The site studied here on KstR2, an HTH-type transcriptional repressor from Rhodobacterales, mixes aromatic and aliphatic side chains with acidic and basic ones on a mostly helical surface. A binder must cover the oily parts without stranding polar groups away from water or a partner.

Target sequence: MARKTGSHSEITGPKIKQSALELFARYGFAAVTMRQIAARVGVQAGAIYNYTPDKQALLFDLLHGNMADLLTRWGEEQVPSNPVAALDHFVAFHLDFHIQRPQLVFISYMELRNLTEENFKAIEEKRSRYEKIVYDMILKGVRSGDFQVPDAKITSFALLATLTGVVNWFREDGRLSSEELTRQYCALARQTLGVNALA

Starting design, a 78-residue, three-helix minibinder: GFRDLFREMDRLFDEFRRSGYSDESLERLFEFLQKGRADAVRYYREYRDDDDYEFKRFFYQFTFMYAYVKFEYLRRSQ

Predicted complex (target, then binder):
């Protein structure tokens, strides 16, 4: 009897990633075993190695893949040329991407010590590219007179940290809709960058 | 310096997880991070122009963990 390969692999691979994500976020990378991941998916412990060589590769795939997806999706955006409109657009994009991925954002920061140096460097390269987008946007607005900041590099880091922190408290079933969240964070971002500050 | 802070931060967070996210371990972690915040800022000023990957790893994790732990501590206090 012929086995249905390929279709089973296409379902099982994503289930392994999702299960690993949930376990890493809850218990921490060090405390999670390959057997626990396999059990959660419903496959034999040995079968998991058909999909990934070890936990480090699985962690890397989750974190590096998330950064790659973030950069790809930003690259698909039609960004306004006006610096204030571009800021609002970036805030909306950043919030929408991250509020849908709270566990992935969480492990992207809380499990950094568990990455090998080589794997961290690869992820950091993509983080730096994303951070540069914000930095360049702030500089453009400073040059045009739309933004007023004391230090563009520190400000870009602080803005990103503030926006990413939304995953710590935002709940889809909570008091604020995602639309209202975006409006409030756009106002905060504009205030942080000195937009429409009265002289 | 920052490596000692990083090591202790990780140890306290692991205790927080192992305790089942207890109030007592959360409070110890929060107090540690609060006390370490001035040092983390000082290290940032020292390292911000360096391509020190270990420092970048530390600083990303510290800043996110502080925000997370502070929010969680205050939330439980309400």
């Amino acid at each position: 009897m012929a086995r249905k390969t390929g279709s089973h692999s296409e379902i099982t691979g994503p289930k392994i990633k999702q299960s690993a994500l949930e376990l890493f976020a809850r218990y921490g990378f060090a405390a999670v075993t390959m057997r626990q991941i396999a059990a959660r998916v419903g496959v034999q412990a040995g079968a998991i190695y058909n999909y990934t060589p070890d936990k480090q590769a699985l962690l890397f795939d989750l974190l590096h893949g998330n950064m790659a997806d973030l950069l790809t999706r930003w690259g698909e955006e039609q960004v306004p040329s006006n610096p204030v409109a571009a800021l609002d657009h970036f805030v909306a994009f950043h919030l929408d991407f991250h509020i849908q991925r709270p566990q992935l954002v969480f492990i992207s920061y809380m499990e950094l010590r568990n990455l090998t140096e080589e794997n961290f460097k690869a992820i950091e390269e993509k983080r730096s590219r994303y951070e540069k987008i914000v930095y360049d946007m702030i500089l453009k607005g400073v040059r045009s007179g739309d933004f007023q900041v004391p230090d563009a590099k520190i400000t870009s880091f602080a803005l990103l940290a503030t926006l990413t922190g939304v995953v710590n408290w935002f709940r889809e079933d909570g008091r604020l809709s995602s639309e209202e969240l975006t409006r409030q964070y756009c106002a905060l971002a504009r205030q942080t960058l000195g937009v429409n500050a009265l002289a | 310096g920052f490596r000692d802070l990083f090591r202790e931060m990780d140890r306290l967070f692991d205790e927080f997880r192992r305790s089942g996210y207890s109030d007592e371990s959360l409070e110890r972690l929060f107090e540690f991070l609060q006390k370490g915040r001035a040092d983390a800022v000082r290290y940032y000023r020292e390292y911000r122009d360096d391509d020190d990957y270990e420092f970048k790893r530390f600083f990303y994790q510290f800043t996110f963990m502080y925000a997370y732990v502070k929010f969680e501590y205050l939330r439980r206090s309400q």

All structures and binding changes here are computed by a structure prediction model, not measured. Each candidate mutates the working design, the best binder so far, and is compared with it.

## Candidate 1

What does Phe64Tyr do in the binder's third helix?

Prediction: The modelled interaction gets weaker. Phe64 sits among the target's Val105, Phe106, Tyr109, Met110, Thr164 and Val167. Tyrosine gains a hydrogen bond to target Asn168 but loses Phe106, Thr164 and Val167, suggesting that its hydroxyl fits this largely nonpolar pocket poorly.

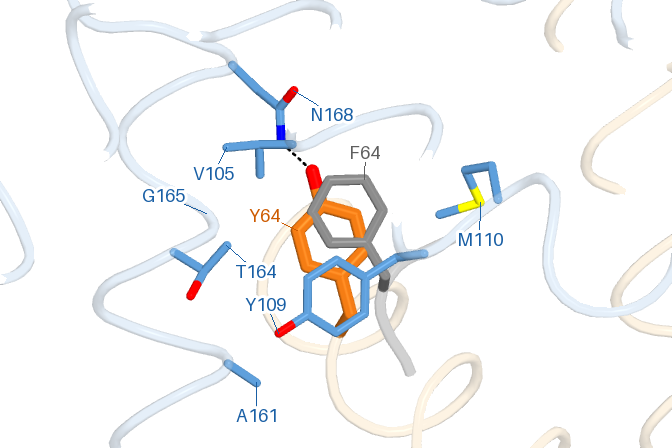
Phe64Tyr near target Tyr109, Met110 and Asn168, with the old side chain gray, the new one orange and target residues blue. Dashes in these pictures mark polar contacts in a single prediction; some don't hold up in repeat predictions, and the text doesn't count them.

## Candidate 2

How does Arg17Tyr, in the first helix, fare?

Prediction: It comes out behind. Arginine rests against target Tyr27 and forms a salt bridge with Glu111. Tyrosine keeps Tyr27 and adds Gly28, but offers Glu111 only a neutral hydrogen bond, probably a poor trade for the charge pair.

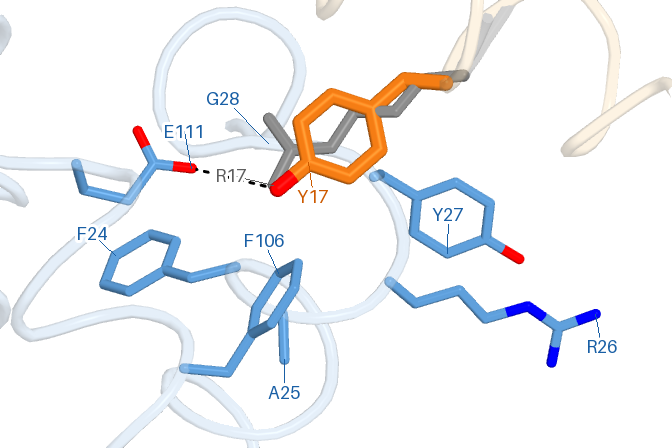
Arg17Tyr beside target Tyr27, Gly28 and Glu111.

## Candidate 3

What follows from Phe71Val, late in the third helix?

Prediction: Modelled binding is about the same, and Phe71 stays. Valine still meets the target's Asn168 and Trp169, while binder Arg75 gains a hydrogen bond to the Asn168 backbone. A ring seems optional here.

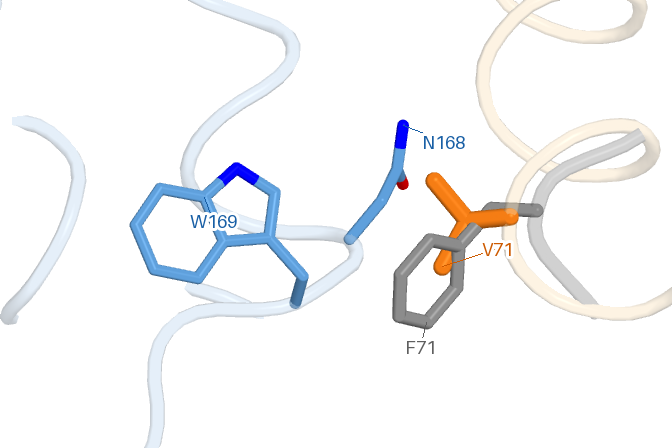
Phe71Val with target Asn168 and Trp169.

## Candidate 4

How does the third helix take Met65Phe?

Prediction: This candidate falls behind. Either side chain touches target Met110, but contacts shift elsewhere: binder Arg57, for example, leaves target Leu112 and gains a hydrogen bond to the Thr116 backbone, and binder Tyr60 leaves target Phe157. The rigid ring may nudge the helix out of place.

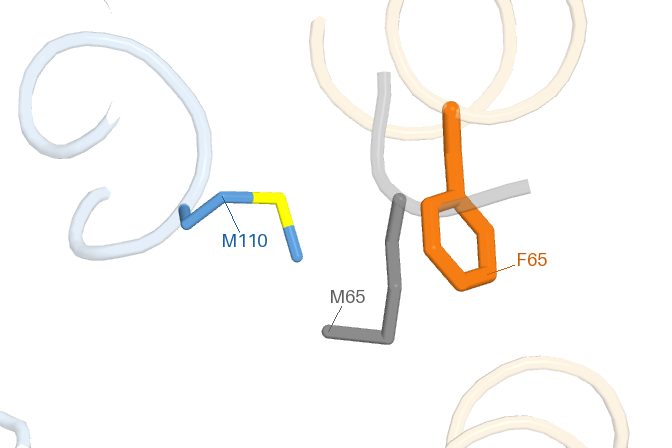
Met65Phe next to target Met110.

## Candidate 5

What is the effect of Lys56Val/Tyr60Phe, a turn apart in the third helix?

Prediction: The modelled interaction weakens. Valine gives up lysine's salt bridge to target Glu124. Phenylalanine lacks tyrosine's hydrogen bonds to Glu124 and Glu131 and also loses contact with the target's Leu112 and Phe120. Leaving these acids without partners is a likely cost, though neither mutation can be blamed alone.

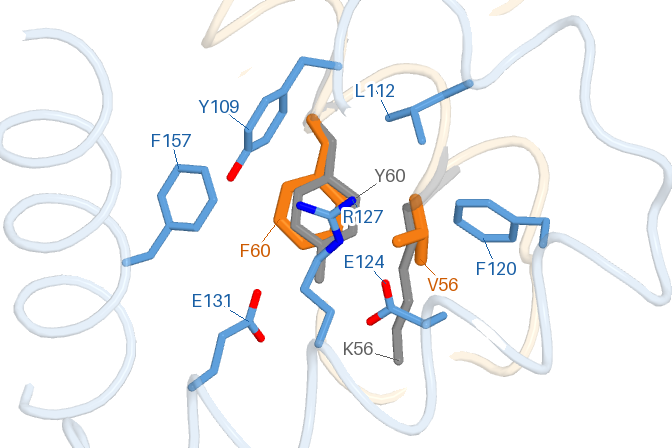
Lys56Val/Tyr60Phe among target Phe120, Glu124, Arg127 and Glu131.

## Candidate 6

Where does Tyr44Gln/Asp49Leu, in the second helix and the following loop, leave the design?

Prediction: It comes out ahead and becomes the working design. Tyr44 lies against target Ile154 and Asp49 grazes Lys153, whereas neither replacement holds a steady target contact. Binder Gln61 gains hydrogen bonds to the backbone of target Met110 and Arg113. Meanwhile binder Lys56 and Tyr60 leave target Phe120, and Tyr60 loses its hydrogen bond to Glu124. The benefit may be an indirect reseating of the binder, and it cannot be assigned to either mutation.

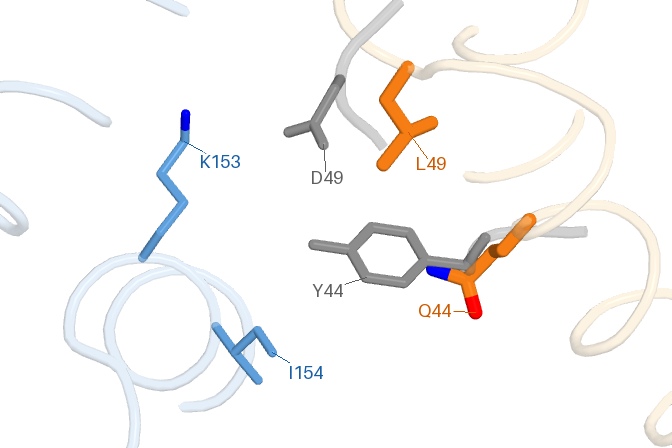
Tyr44Gln/Asp49Leu near target Lys153 and Ile154.

## Candidate 7

What does the charge reversal Arg7Glu do in the first helix?

Prediction: The modelled interaction is essentially unchanged, so Arg7 remains. Arginine lies against the like-charged Arg113 of the target. Glutamate removes that repulsion but scarcely reaches Arg113, so charge here appears to matter little.

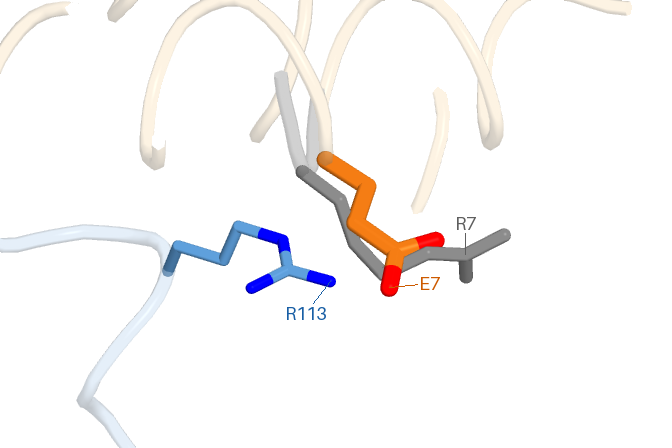
Arg7Glu beside target Arg113.

## Candidate 8

How does Phe13Met, also in the first helix, compare?

Prediction: The two come out about level, and Phe13 stays. Phenylalanine touches the target's Phe106 and Met110, methionine only Met110. This position's contact with Phe106 seems dispensable.

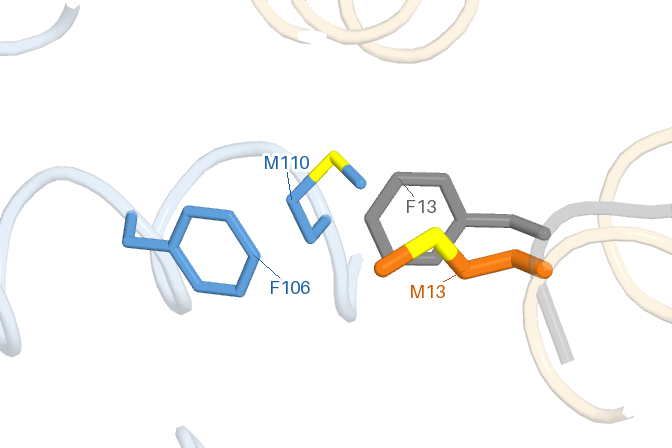
Phe13Met with target Phe106 and Met110.

## Candidate 9

What comes of Asp50Ser/Arg57Ile, in the loop and the third helix?

Prediction: The pair ends up behind. Serine drops aspartate's marginal contact with target Lys153. Arg57 hydrogen-bonds to the backbone of target Leu112 and Leu115; isoleucine nestles against Leu112, Arg113 and Phe120 but has no side-chain donor. Binder Gln61 also loses its bond to the target's Met110 backbone. These lost bonds are a plausible cause, although the mutations are not separated.

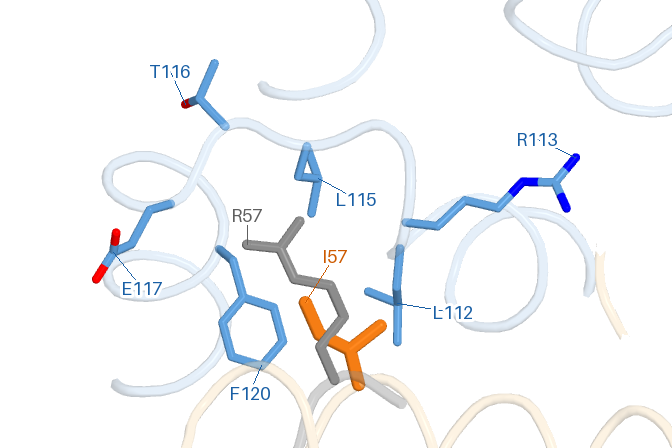
Arg57Ile among target Leu112, Arg113, Leu115 and Phe120.

## Candidate 10

How does Lys56Met/Phe71Lys, toward opposite ends of the third helix, perform?

Prediction: It lands far behind, and the model cannot place the binder with confidence. The new contacts are therefore unknown. Methionine cannot reproduce Lys56's salt bridge to target Glu124, and lysine puts a charge where Phe71 meets target Asn168 and Trp169. Either change, or both, could be responsible.

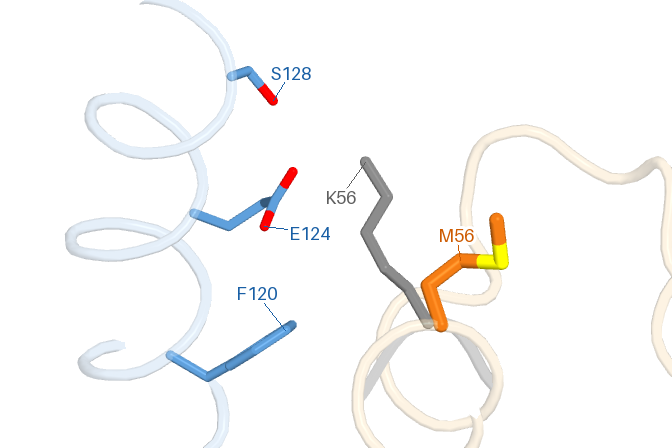
Lys56Met, laid onto the earlier design's pose, near target Phe120, Glu124 and Ser128.

## Candidate 11

What happens with Tyr60Arg in the third helix?

Prediction: The modelled interaction gets stronger, and Arg60 joins the working design. Tyrosine touches the target's Tyr109, Arg127 and Phe157 and hydrogen-bonds to Glu131. Arginine trades ring contacts for salt bridges to Glu124 and Glu131, which apparently outweigh the nearby positive charge of Arg127. Together with candidate 5, this suggests that position 60 is most useful when it engages the acids.

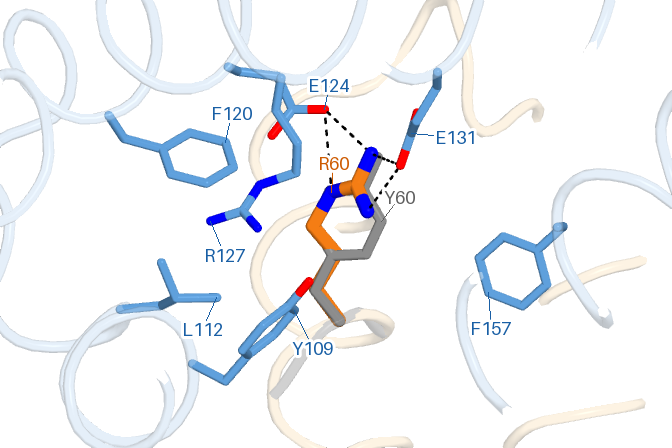
Tyr60Arg with target Glu124, Arg127 and Glu131.

## Candidate 12

How does Arg17Tyr fare in the first helix of the present working design?

Prediction: Again it comes out behind. Both residues now touch target Tyr27 and Gly28, so the main local difference is that the salt bridge to Glu111 becomes a hydrogen bond. Other contacts shift too, but the repeated result points to a preference for positive charge.

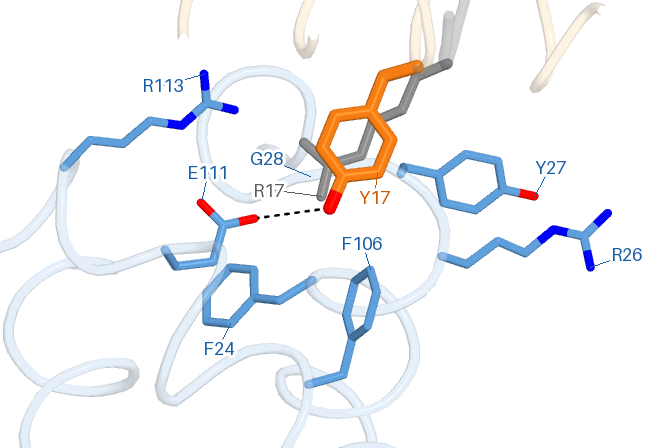
Arg17Tyr near target Tyr27, Gly28 and Glu111.

## Candidate 13

What does Phe64Tyr do in the third helix now that Arg60 lies a turn away?

Prediction: Modelled binding weakens. Tyrosine keeps target Phe106 this time and again hydrogen-bonds to Asn168, but it still loses Val167. The new bond probably does not repay the cost of burying a hydroxyl.

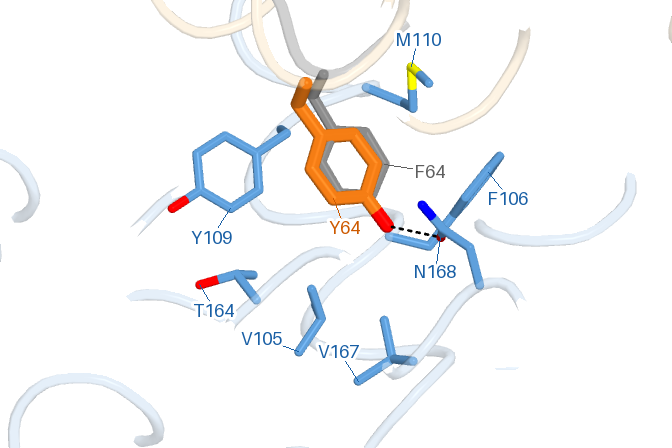
Phe64Tyr among target Phe106, Val167 and Asn168.

## Candidate 14

What is the effect of Tyr21Arg, in the loop after the first helix?

Prediction: There is no real change, and Tyr21 is retained. Either residue hydrogen-bonds to the backbone of target Arg26, so a donor that can reach may be all this contact requires.

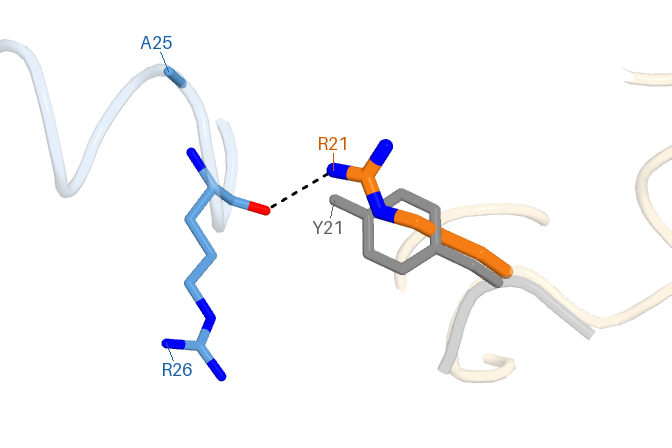
Tyr21Arg beside target Ala25 and Arg26.

## Candidate 15

How does Arg57Phe play out in the third helix?

Prediction: The modelled interaction gets much weaker. Like isoleucine, phenylalanine touches the target's Leu112, Arg113 and Phe120 but forfeits the hydrogen bonds to the Leu112 and Leu115 backbone. Binder Gln61 again loses its bond to target Met110, and binder Phe6 leaves target Arg113. This single mutation supports the inference that nonpolar contact cannot replace arginine's hold on the backbone.

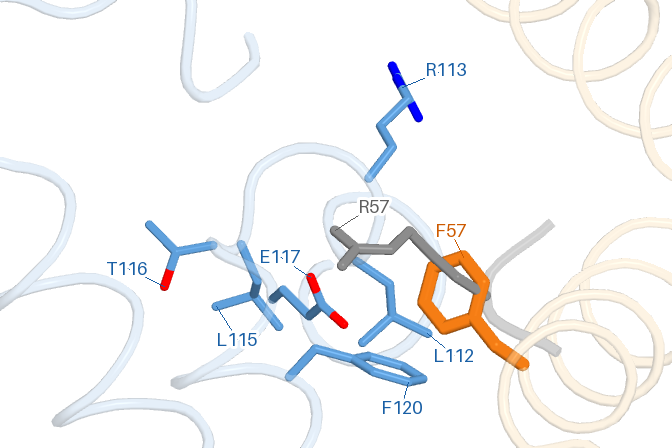
Arg57Phe with target Leu112, Arg113, Leu115 and Phe120.

## Candidate 16

What does Phe64Met do in the same helix?

Prediction: This candidate falls far behind. Methionine touches only the target's Tyr109 and Thr164, abandoning Val105, Phe106, Met110 and Val167. Given the tyrosine results, the pocket seems to need both the broad shape of a ring and a wholly nonpolar side chain.

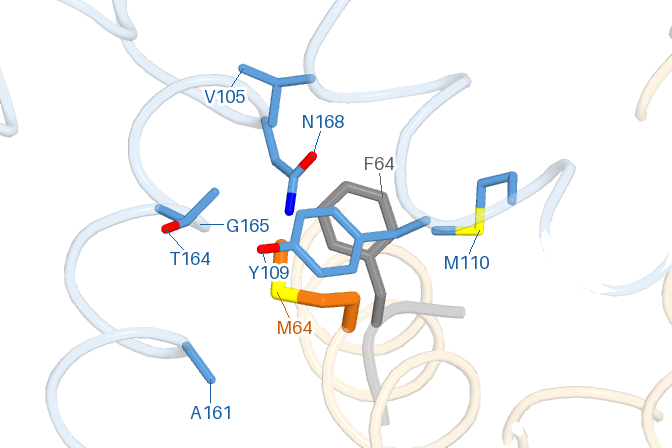
Phe64Met near target Val105, Tyr109, Met110 and Thr164.

## Candidate 17

What follows from Asp10Asn in the first helix?

Prediction: It comes out ahead, and Asn10 is carried forward. Asparagine stays against target Arg113 but gives up aspartate's salt bridge to it. The contacts do not explain the gain.

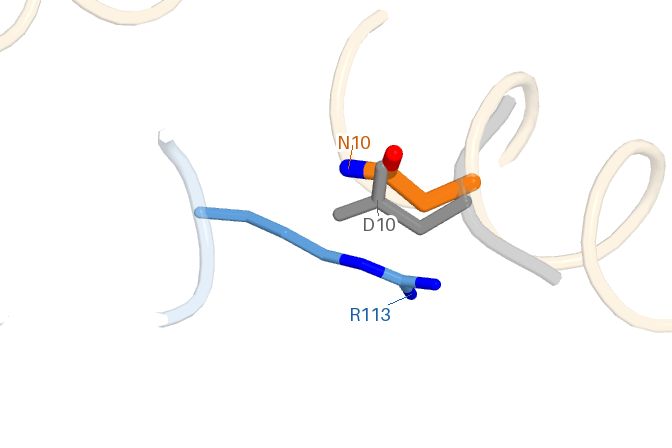
Asp10Asn beside target Arg113.

## What the predictions favor

The best design is candidate 17, which carries Asp10Asn/Tyr44Gln/Asp49Leu/Tyr60Arg. It comes out far ahead of the starting design in the prediction, with a confidently modelled interface.

Final sequence: GFRDLFREMNRLFDEFRRSGYSDESLERLFEFLQKGRADAVRYQREYRLDDDYEFKRFFRQFTFMYAYVKFEYLRRSQ

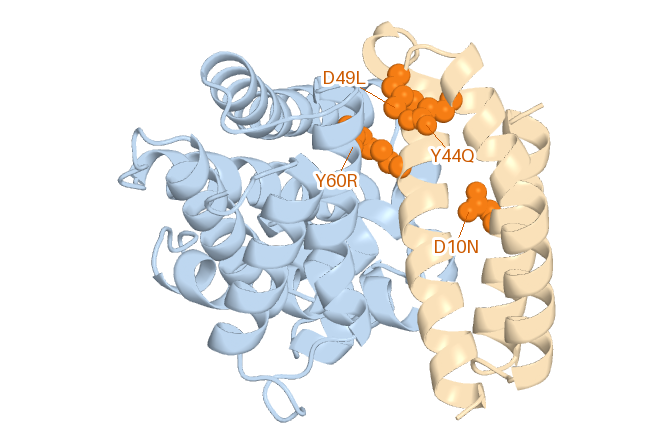
The whole final complex, with the target pale blue, the binder pale orange and side chains that differ from the start as orange spheres.

The binder's third helix carries most of the interface. The predictions favor phenylalanine at 64 for the target pocket lined by Val105, Phe106, Tyr109, Met110 and Val167. They favor arginine at 57 to bond with the target backbone at Leu112 and Leu115, and arginine at 60 to pair with target Glu124 and Glu131. Binder Lys56 also pairs with Glu124, though it is never mutated alone, and binder Gln61 adds hydrogen bonds to the target backbone.

In the first helix, they favor arginine at 17 opposite target Glu111 and neutral asparagine at 10 beside target Arg113. Binder Gln44 and Leu49 are supported only as a pair, with Leu49 touching target Phe157 in the final model. Positions 7, 13, 21 and 71 each tolerate at least one alternative.

The changes to avoid, according to the predictions, are tyrosine or methionine at 64, a nonpolar side chain at 57, phenylalanine at 65, tyrosine at 17, and combinations that strip away the partners of the target's glutamates.